Design review of a minibinder against a UVR domain-containing protein

The target is a UVR domain-containing protein from the Microgenomates group, or possibly one domain of it.

Target sequence: MLTNQTREGIRRMGVIISGPKDKQEYYKAEAEKLRRQADEVEKIENYPEAKRLRALASQLDTKAEIIEDQLKSI

Starting binder sequence: SHPLVRRARRDVKTVIADGDKAAKKAKSPDDFDRIVTNAAAILAGRIATLMNKARAAGDEAVWTQLNNTLFDGLERIIDFFDAQ

This is the structural model for those sequences.
């Protein structure tokens, strides 16, 4: 099991190489897309699929929040 | 799929496999974390090289796919070695 310091160090490598603003915006855009898809399937009363899509969107929001927090520490 | 993206995906698998071999020889929890950090650094360096090639060729779509592969690959390293 890795320490939190090691996990954060590994994630920071990706942020440094990728340009953190571009990656943050990518995750936010993908989460928004998934929520739009959830709204469409909800219109046809497919509530289980809407719930699944929104859960995936929330996972992407969490990744974007991690990047945002790292940007604040600079 | 684009050849650079296929290469990056293969590098993720290779780095995890090589890291796993090294991590099984770890002498302490600190040694384990150092080995995994090194594996992540190797992956980051390899994918950064591929991203530079894509950008030099003006292929922003491939650059973006490589960037996604980088983040997904680093998370796969974390997930794999947290399960150990």
């Amino acid at each position: 099991m890795l320490t939190n310091q090691t996990r954060e160090g590994i994630r920071r490598m990706g942020v440094i190489i990728s340009g953190p603003k571009d990656k943050q915006e990518y995750y936010k855009a993908e989460a928004e897309k998934l929520r739009r898809q959830a709204d469409e399937v909800e219109k046809i009363e497919n509530y289980p699929e809407a719930k699944r899509l929104r859960a995936l969107a929330s996972q992407l929001d969490t990744k974007a929040e991690i990047i945002e927090d790292q940007l604040k520490s600079i | 799929s684009h050849p650079l993206v296929r290469r990056a995906r293969r590098d993720v698998k290779t780095v995890i496999a090589d890291g796993d071999k090294a991590a099984k020889k770890a002498k302490s929890p600190d040694d384990f974390d150092r080995i995994v950090t090194n594996a992540a650094a190797i992956l980051a360096g390899r994918i950064a090289t591929l991203m530079n090639k894509a950008r030099a060729a003006g292929d922003e779509a491939v650059w973006t796919q490589l960037n996604n592969t980088l983040f997904d690959g680093l998370e796969r390293i974390i997930d794999f070695f947290d399960a150990q």

Nothing here is measured experimentally; all structures and effects on binding are computed predictions.

The first mutant makes F71D in helix 3 of the starting binder, which serves as the template. F71 rests against target G14, V15, S18 and K23. Should F71D be made, recognition of the target is predicted to deteriorate. The aspartate forms a salt bridge with target K23 and a hydrogen bond to Y27, but these apparently do not repay the loss of the ring's packing in this setting. The template stays.

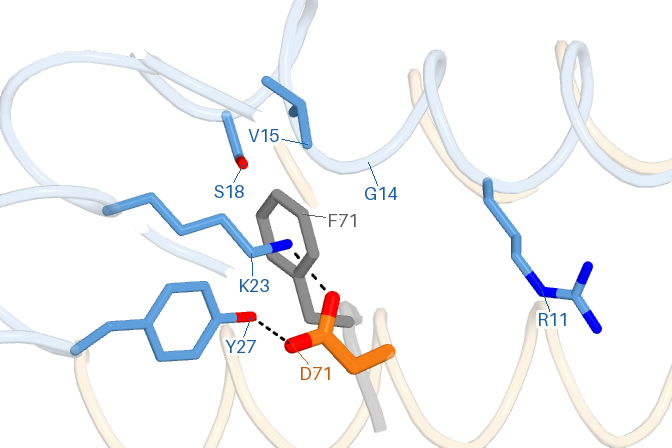
F71D, with the old side chain gray, the new one orange and target residues, including G14, V15, S18, K23 and Y27, blue. These views use one predicted model apiece and draw its polar contacts as dashes; the discussion ignores those that don't recur across predictions.

E60S changes a helix 3 glutamate that has no lasting contact with the target. With E60S, the binder is expected to bind about as before. Serine finds no partner either, which probably explains the indifference, and the substitution is not kept.

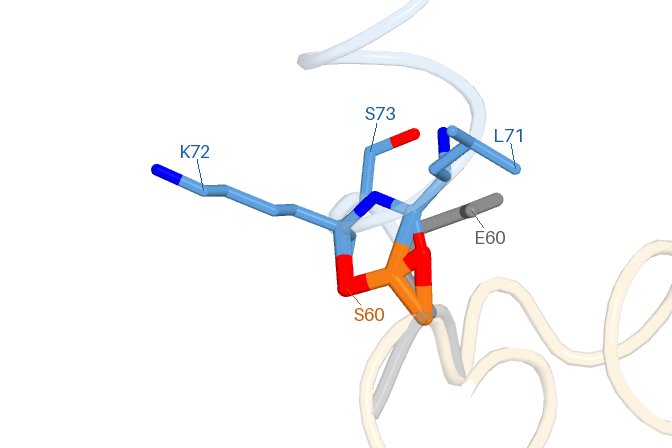
E60S, with the old binder overlaid on the new pose and target L71, K72 and S73 drawn.

L70I alters a helix 3 leucine lying against target G14 and I17. If L70I is made, the binder is predicted to bind about equally well. Isoleucine retains target I17 but not G14, so the two isomers seem to offer comparable packing here. The template keeps L70.

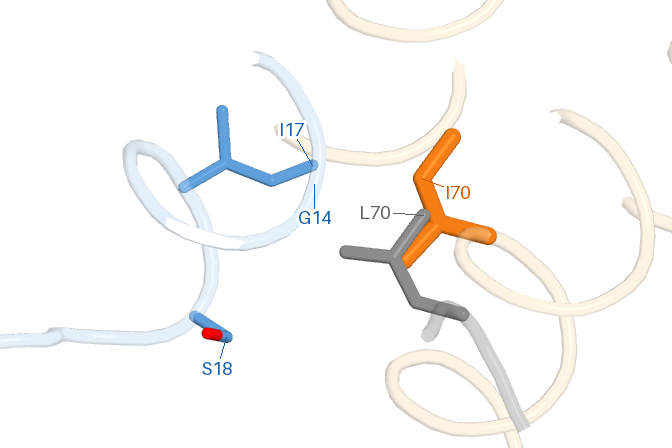
L70I beside target G14, I17 and S18.

The next mutant combines D33L with F71D. Binder D33, in helix 2, touches target L2 and T6 and hydrogen bonds to T3 and T6, while F71 covers the patch around target V15. If both substitutions were made, modelled binding would probably be improved. L33 packs against target L2, D71 again engages target K23 and Y27, and binder R55 pairs with target D22. Since F71D alone is unfavorable, D33L makes the difference in this background, perhaps because leucine is a better neighbor for the nonpolar target L2. The double mutant becomes the template.

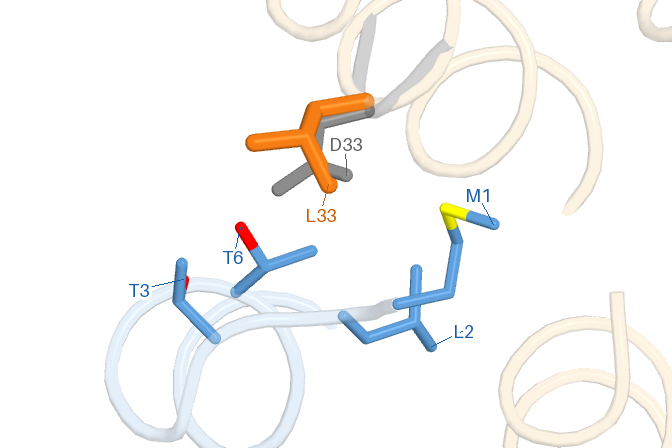
D33L near target M1, L2, T3 and T6, with the old binder overlaid on the new pose.

A40H and L70F come together. Binder A40, in helix 2, sits against target I10, and L70 now only grazes target G14, S18 and K23. My guess from the predictions is that the pair greatly weakens binding. No reliable complex emerges, so there are no new contacts to read. Either ring could crowd the target helix, and neither is kept.

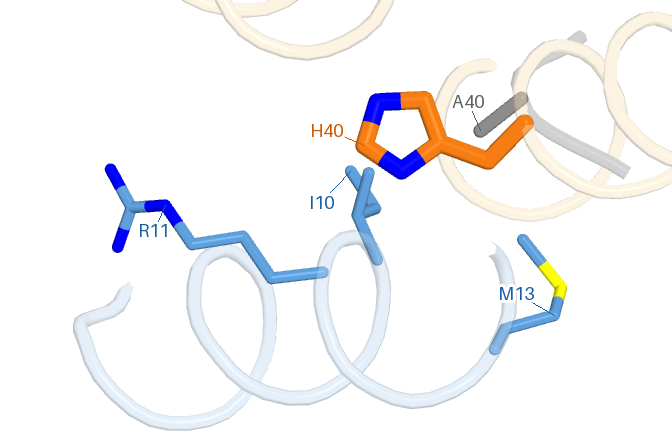
A40H overlaid on the template's pose, with target I10, R11 and M13.

L70H alone replaces that same leucine, which lightly brushes target G14, S18 and K23. Should L70H be made, predicted recognition will deteriorate sharply. The binder cannot be placed with confidence, possibly because a polar ring suits this space less well than an aliphatic side chain. The template is unchanged.

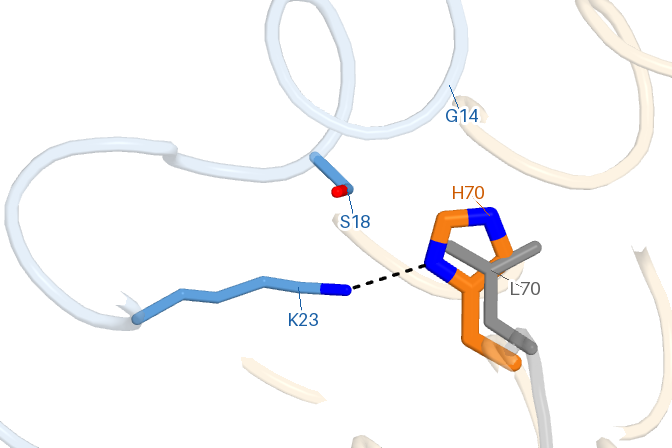
L70H with target G14, S18 and K23.

L33E and A44L both fall in helix 2, where L33 touches target L2 and A44 touches target I17. With this pair, the binder may well bind much less avidly, according to the prediction. E33 hydrogen bonds to target T3 and T6, and L44 reaches target M13 and I17, but the bridge from binder R55 to target D22 disappears, along with some packing by binder A41 and A48. The larger residue at 44 may shift the helices, or the charge at 33 may be unwelcome; the effects cannot be separated. Both are dropped.

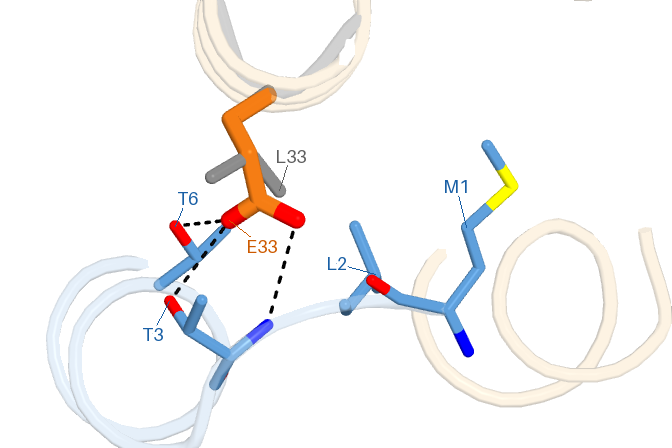
L33E near target L2, T3 and T6, with the old binder overlaid on the new pose.

I78K changes a helix 3 isoleucine nestled among target R7, I10 and R11. If I78K is made, the binder is computed to bind far worse. There is no dependable pose. Lysine would give up branched hydrophobic packing and put a positive charge between arginines, a plausible double penalty. I78 stays.

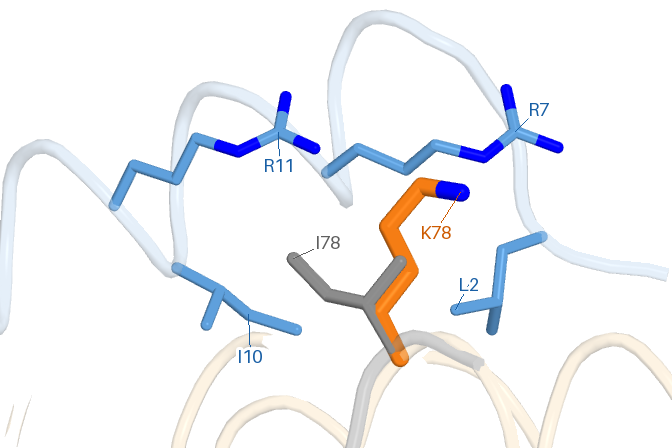
I78K overlaid on the template's pose, with target R7, I10 and R11.

E75Q and D82W replace two acids in helix 3. E75 forms a salt bridge with target R11, while D82 forms one with target R7 and also touches target L2 and hydrogen bonds to its backbone. If these were made, predicted binding would probably be severely compromised. The modelled arrangement is too uncertain to interpret. Lost charge pairing is a likely cause, though the bulk of tryptophan could also matter, and the template retains both acids.

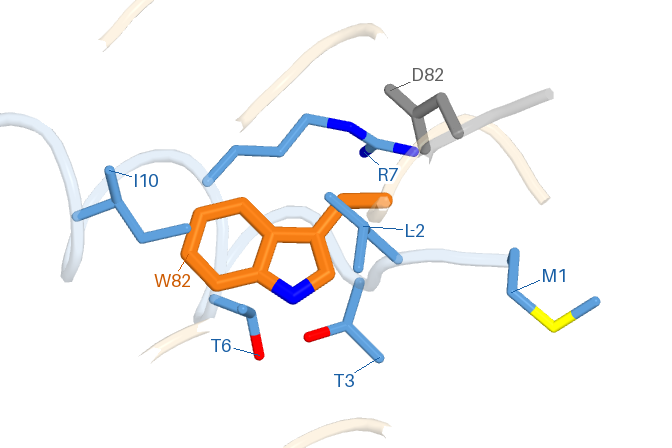
D82W overlaid on the template's pose, with target residues including L2, T3 and R7.

L70I is now made on the template carrying L33 and D71, where L70 only skims target G14, S18 and K23. My guess, going by the computation, is that it greatly strengthens binding. I70 packs against target I17, a contact the leucine has lost in this background. Binder I47 also reaches target I17, A40 regains target M13, and N67 hydrogen bonds to target S18, although some other packing lapses. Since the same substitution is neutral in the starting design, its benefit probably depends on how the helices sit with L33 and D71 present. This mutant becomes the template.

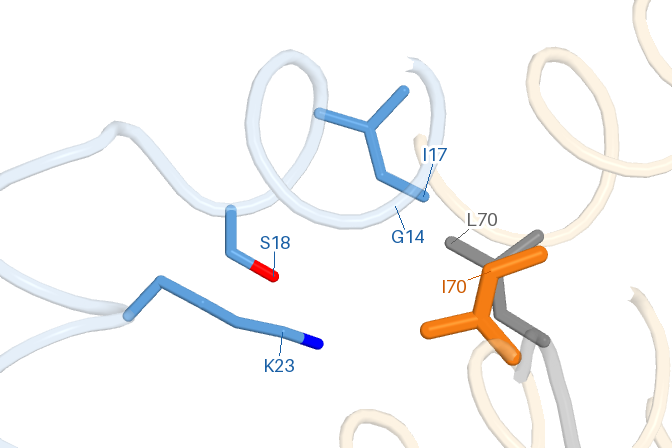
L70I with target G14, I17, S18 and K23.

N68K changes a helix 3 residue linked to target Y26 by a backbone hydrogen bond. Should N68K be made, recognition is expected to improve. Lysine keeps that bond and adds no other, so the contacts do not explain the gain. K68 joins the template.

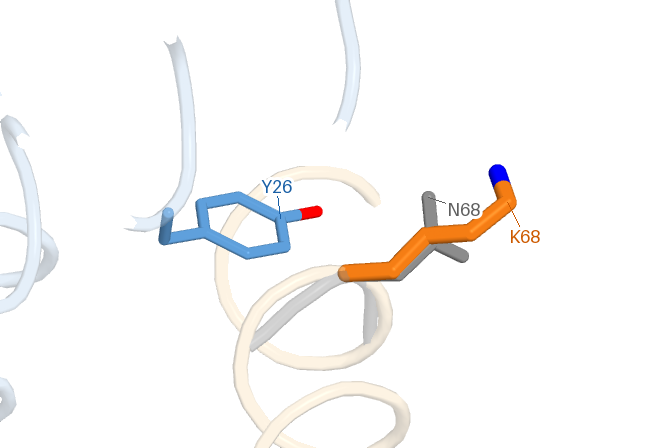
N68K beside target Y26.

D71S replaces the binder aspartate that pairs with target K23 and hydrogen bonds to Y27. With D71S, the binder is predicted to bind far less avidly. No trustworthy pose is found. Serine is short and neutral, and presumably supplies neither the salt bridge of aspartate nor the broad packing of the original phenylalanine. D71 is retained.

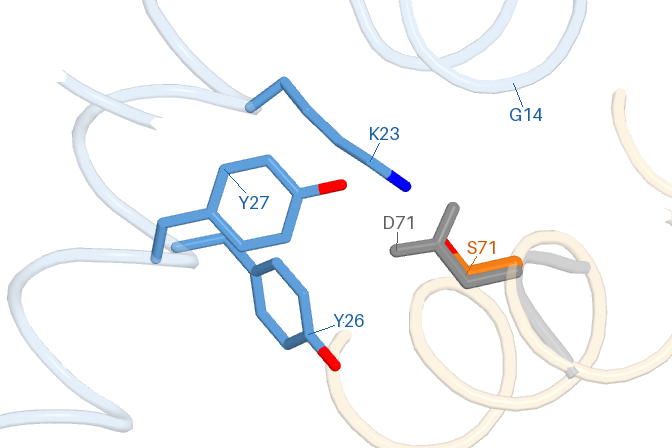
D71S overlaid on the template's pose, with target G14, K23, Y26 and Y27.

W63I alters a helix 3 tryptophan lying over target S18 and D22. If W63I is made, the modelled binder will bind worse. Isoleucine makes no persistent contact, and binder M51 loses target I17, though R55 gains a hydrogen bond to the backbone of target S18. The smaller side chain probably cannot span the gap that the indole fills. W63 stays.

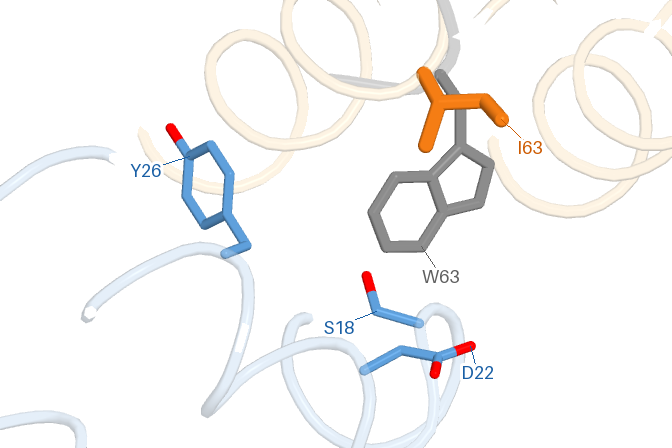
W63I with target S18, D22 and Y26.

F32W and A44P are paired in helix 2. F32 leans on target L2, and A44 is now in marginal contact with target M13 and I17. If both were made, computed binding would probably be compromised. W32 still touches target L2 and P44 meets target G14 and I17, but binder L33 and V36 lose target L2, and binder E60 approaches the like-charged target E25. Tryptophan may displace its neighbors, or proline may distort the helix. Neither is carried forward.

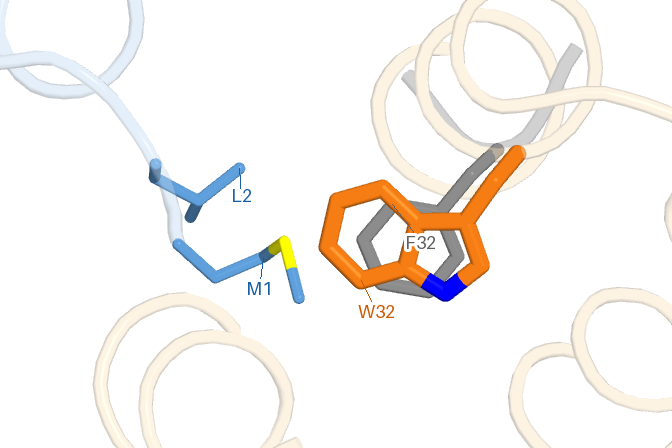
F32W near target M1 and L2, with the old binder overlaid on the new pose.

L74I changes the helix 3 leucine that packs against target I10 and M13. My guess from the modelling is that L74I weakens binding substantially. Isoleucine touches target R11 instead, and binder F32, L33 and V36 all come away from target L2. Branching nearer the backbone seems to shift the whole interface, and new contacts elsewhere do not compensate. The template keeps L74.

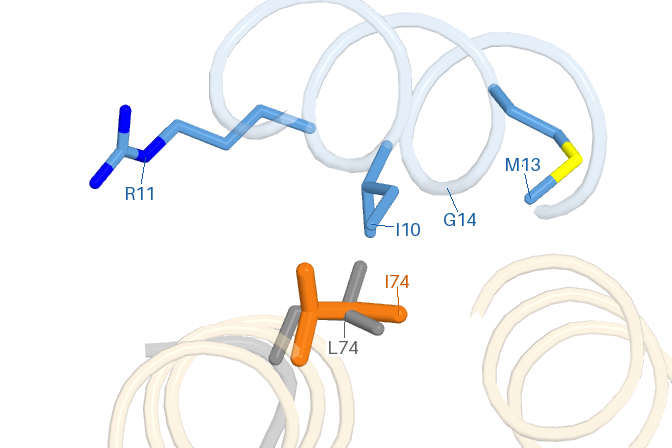
L74I with target I10, R11, M13 and G14.

A44Q replaces the helix 2 alanine that just reaches target M13 and I17. Should A44Q be made, recognition is predicted to deteriorate. Glutamine packs against both and hydrogen bonds to the backbone of target M13, while binder M51 loses target S18. The added contacts bring no net benefit, perhaps because this position has little room, which would also fit the mutants containing L44 and P44. A44 stays.

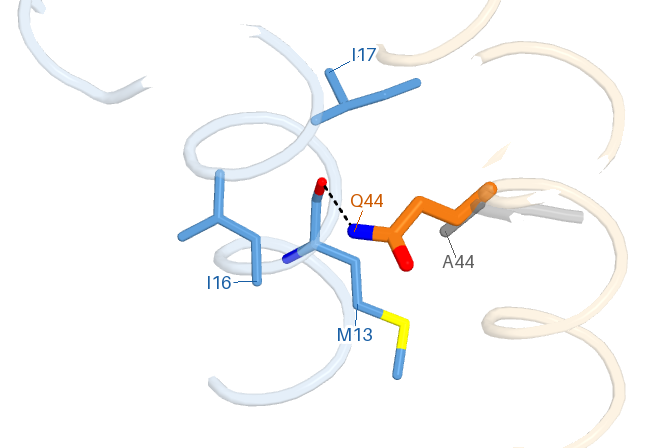
A44Q with target M13, I16 and I17.

The best design carries D33L, N68K, L70I and F71D. It is predicted to bind far better than the starting binder, with a confidently modelled interface.

Final binder sequence: SHPLVRRARRDVKTVIADGDKAAKKAKSPDDFLRIVTNAAAILAGRIATLMNKARAAGDEAVWTQLNKTIDDGLERIIDFFDAQ

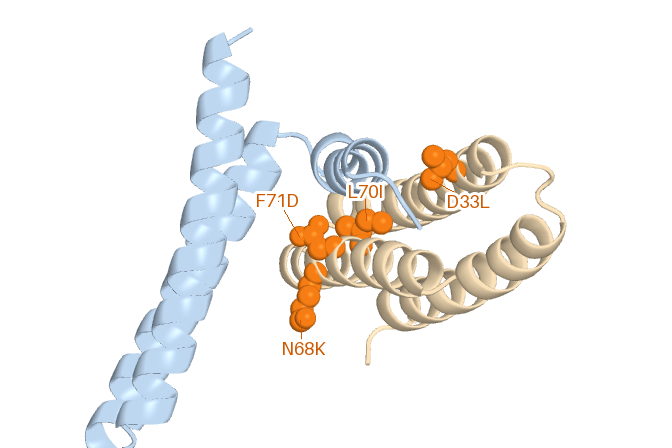
The final complex, with the target pale blue, the binder pale orange and the side chains that differ from the start as orange spheres.

The predictions favor a hydrophobic binder face running from target L2 along I10, M13 and I17. Binder F32, L33, V36 and F81 gather around target L2, L74 and I78 cover target I10, and I47, M51 and I70 meet target I17. Shape matters as well as hydrophobicity: position 74 prefers leucine, whereas 70 prefers isoleucine once L33 and D71 are present. Position 63 does better with its large aromatic ring, and 44 with alanine. Alanine is also the safer choice at 40, although the evidence there comes from a double mutant.

Around this face, the predictions favor complementary charges, with binder D71, E75 and D82 opposite target K23, R11 and R7, and binder R55 opposite target D22. Lysine is preferred to asparagine at 68 for reasons that remain unclear. The changes to avoid are a positive charge at 78, histidine at 70, serine at 71, added bulk at 44 and replacing the acids at 75 and 82 together.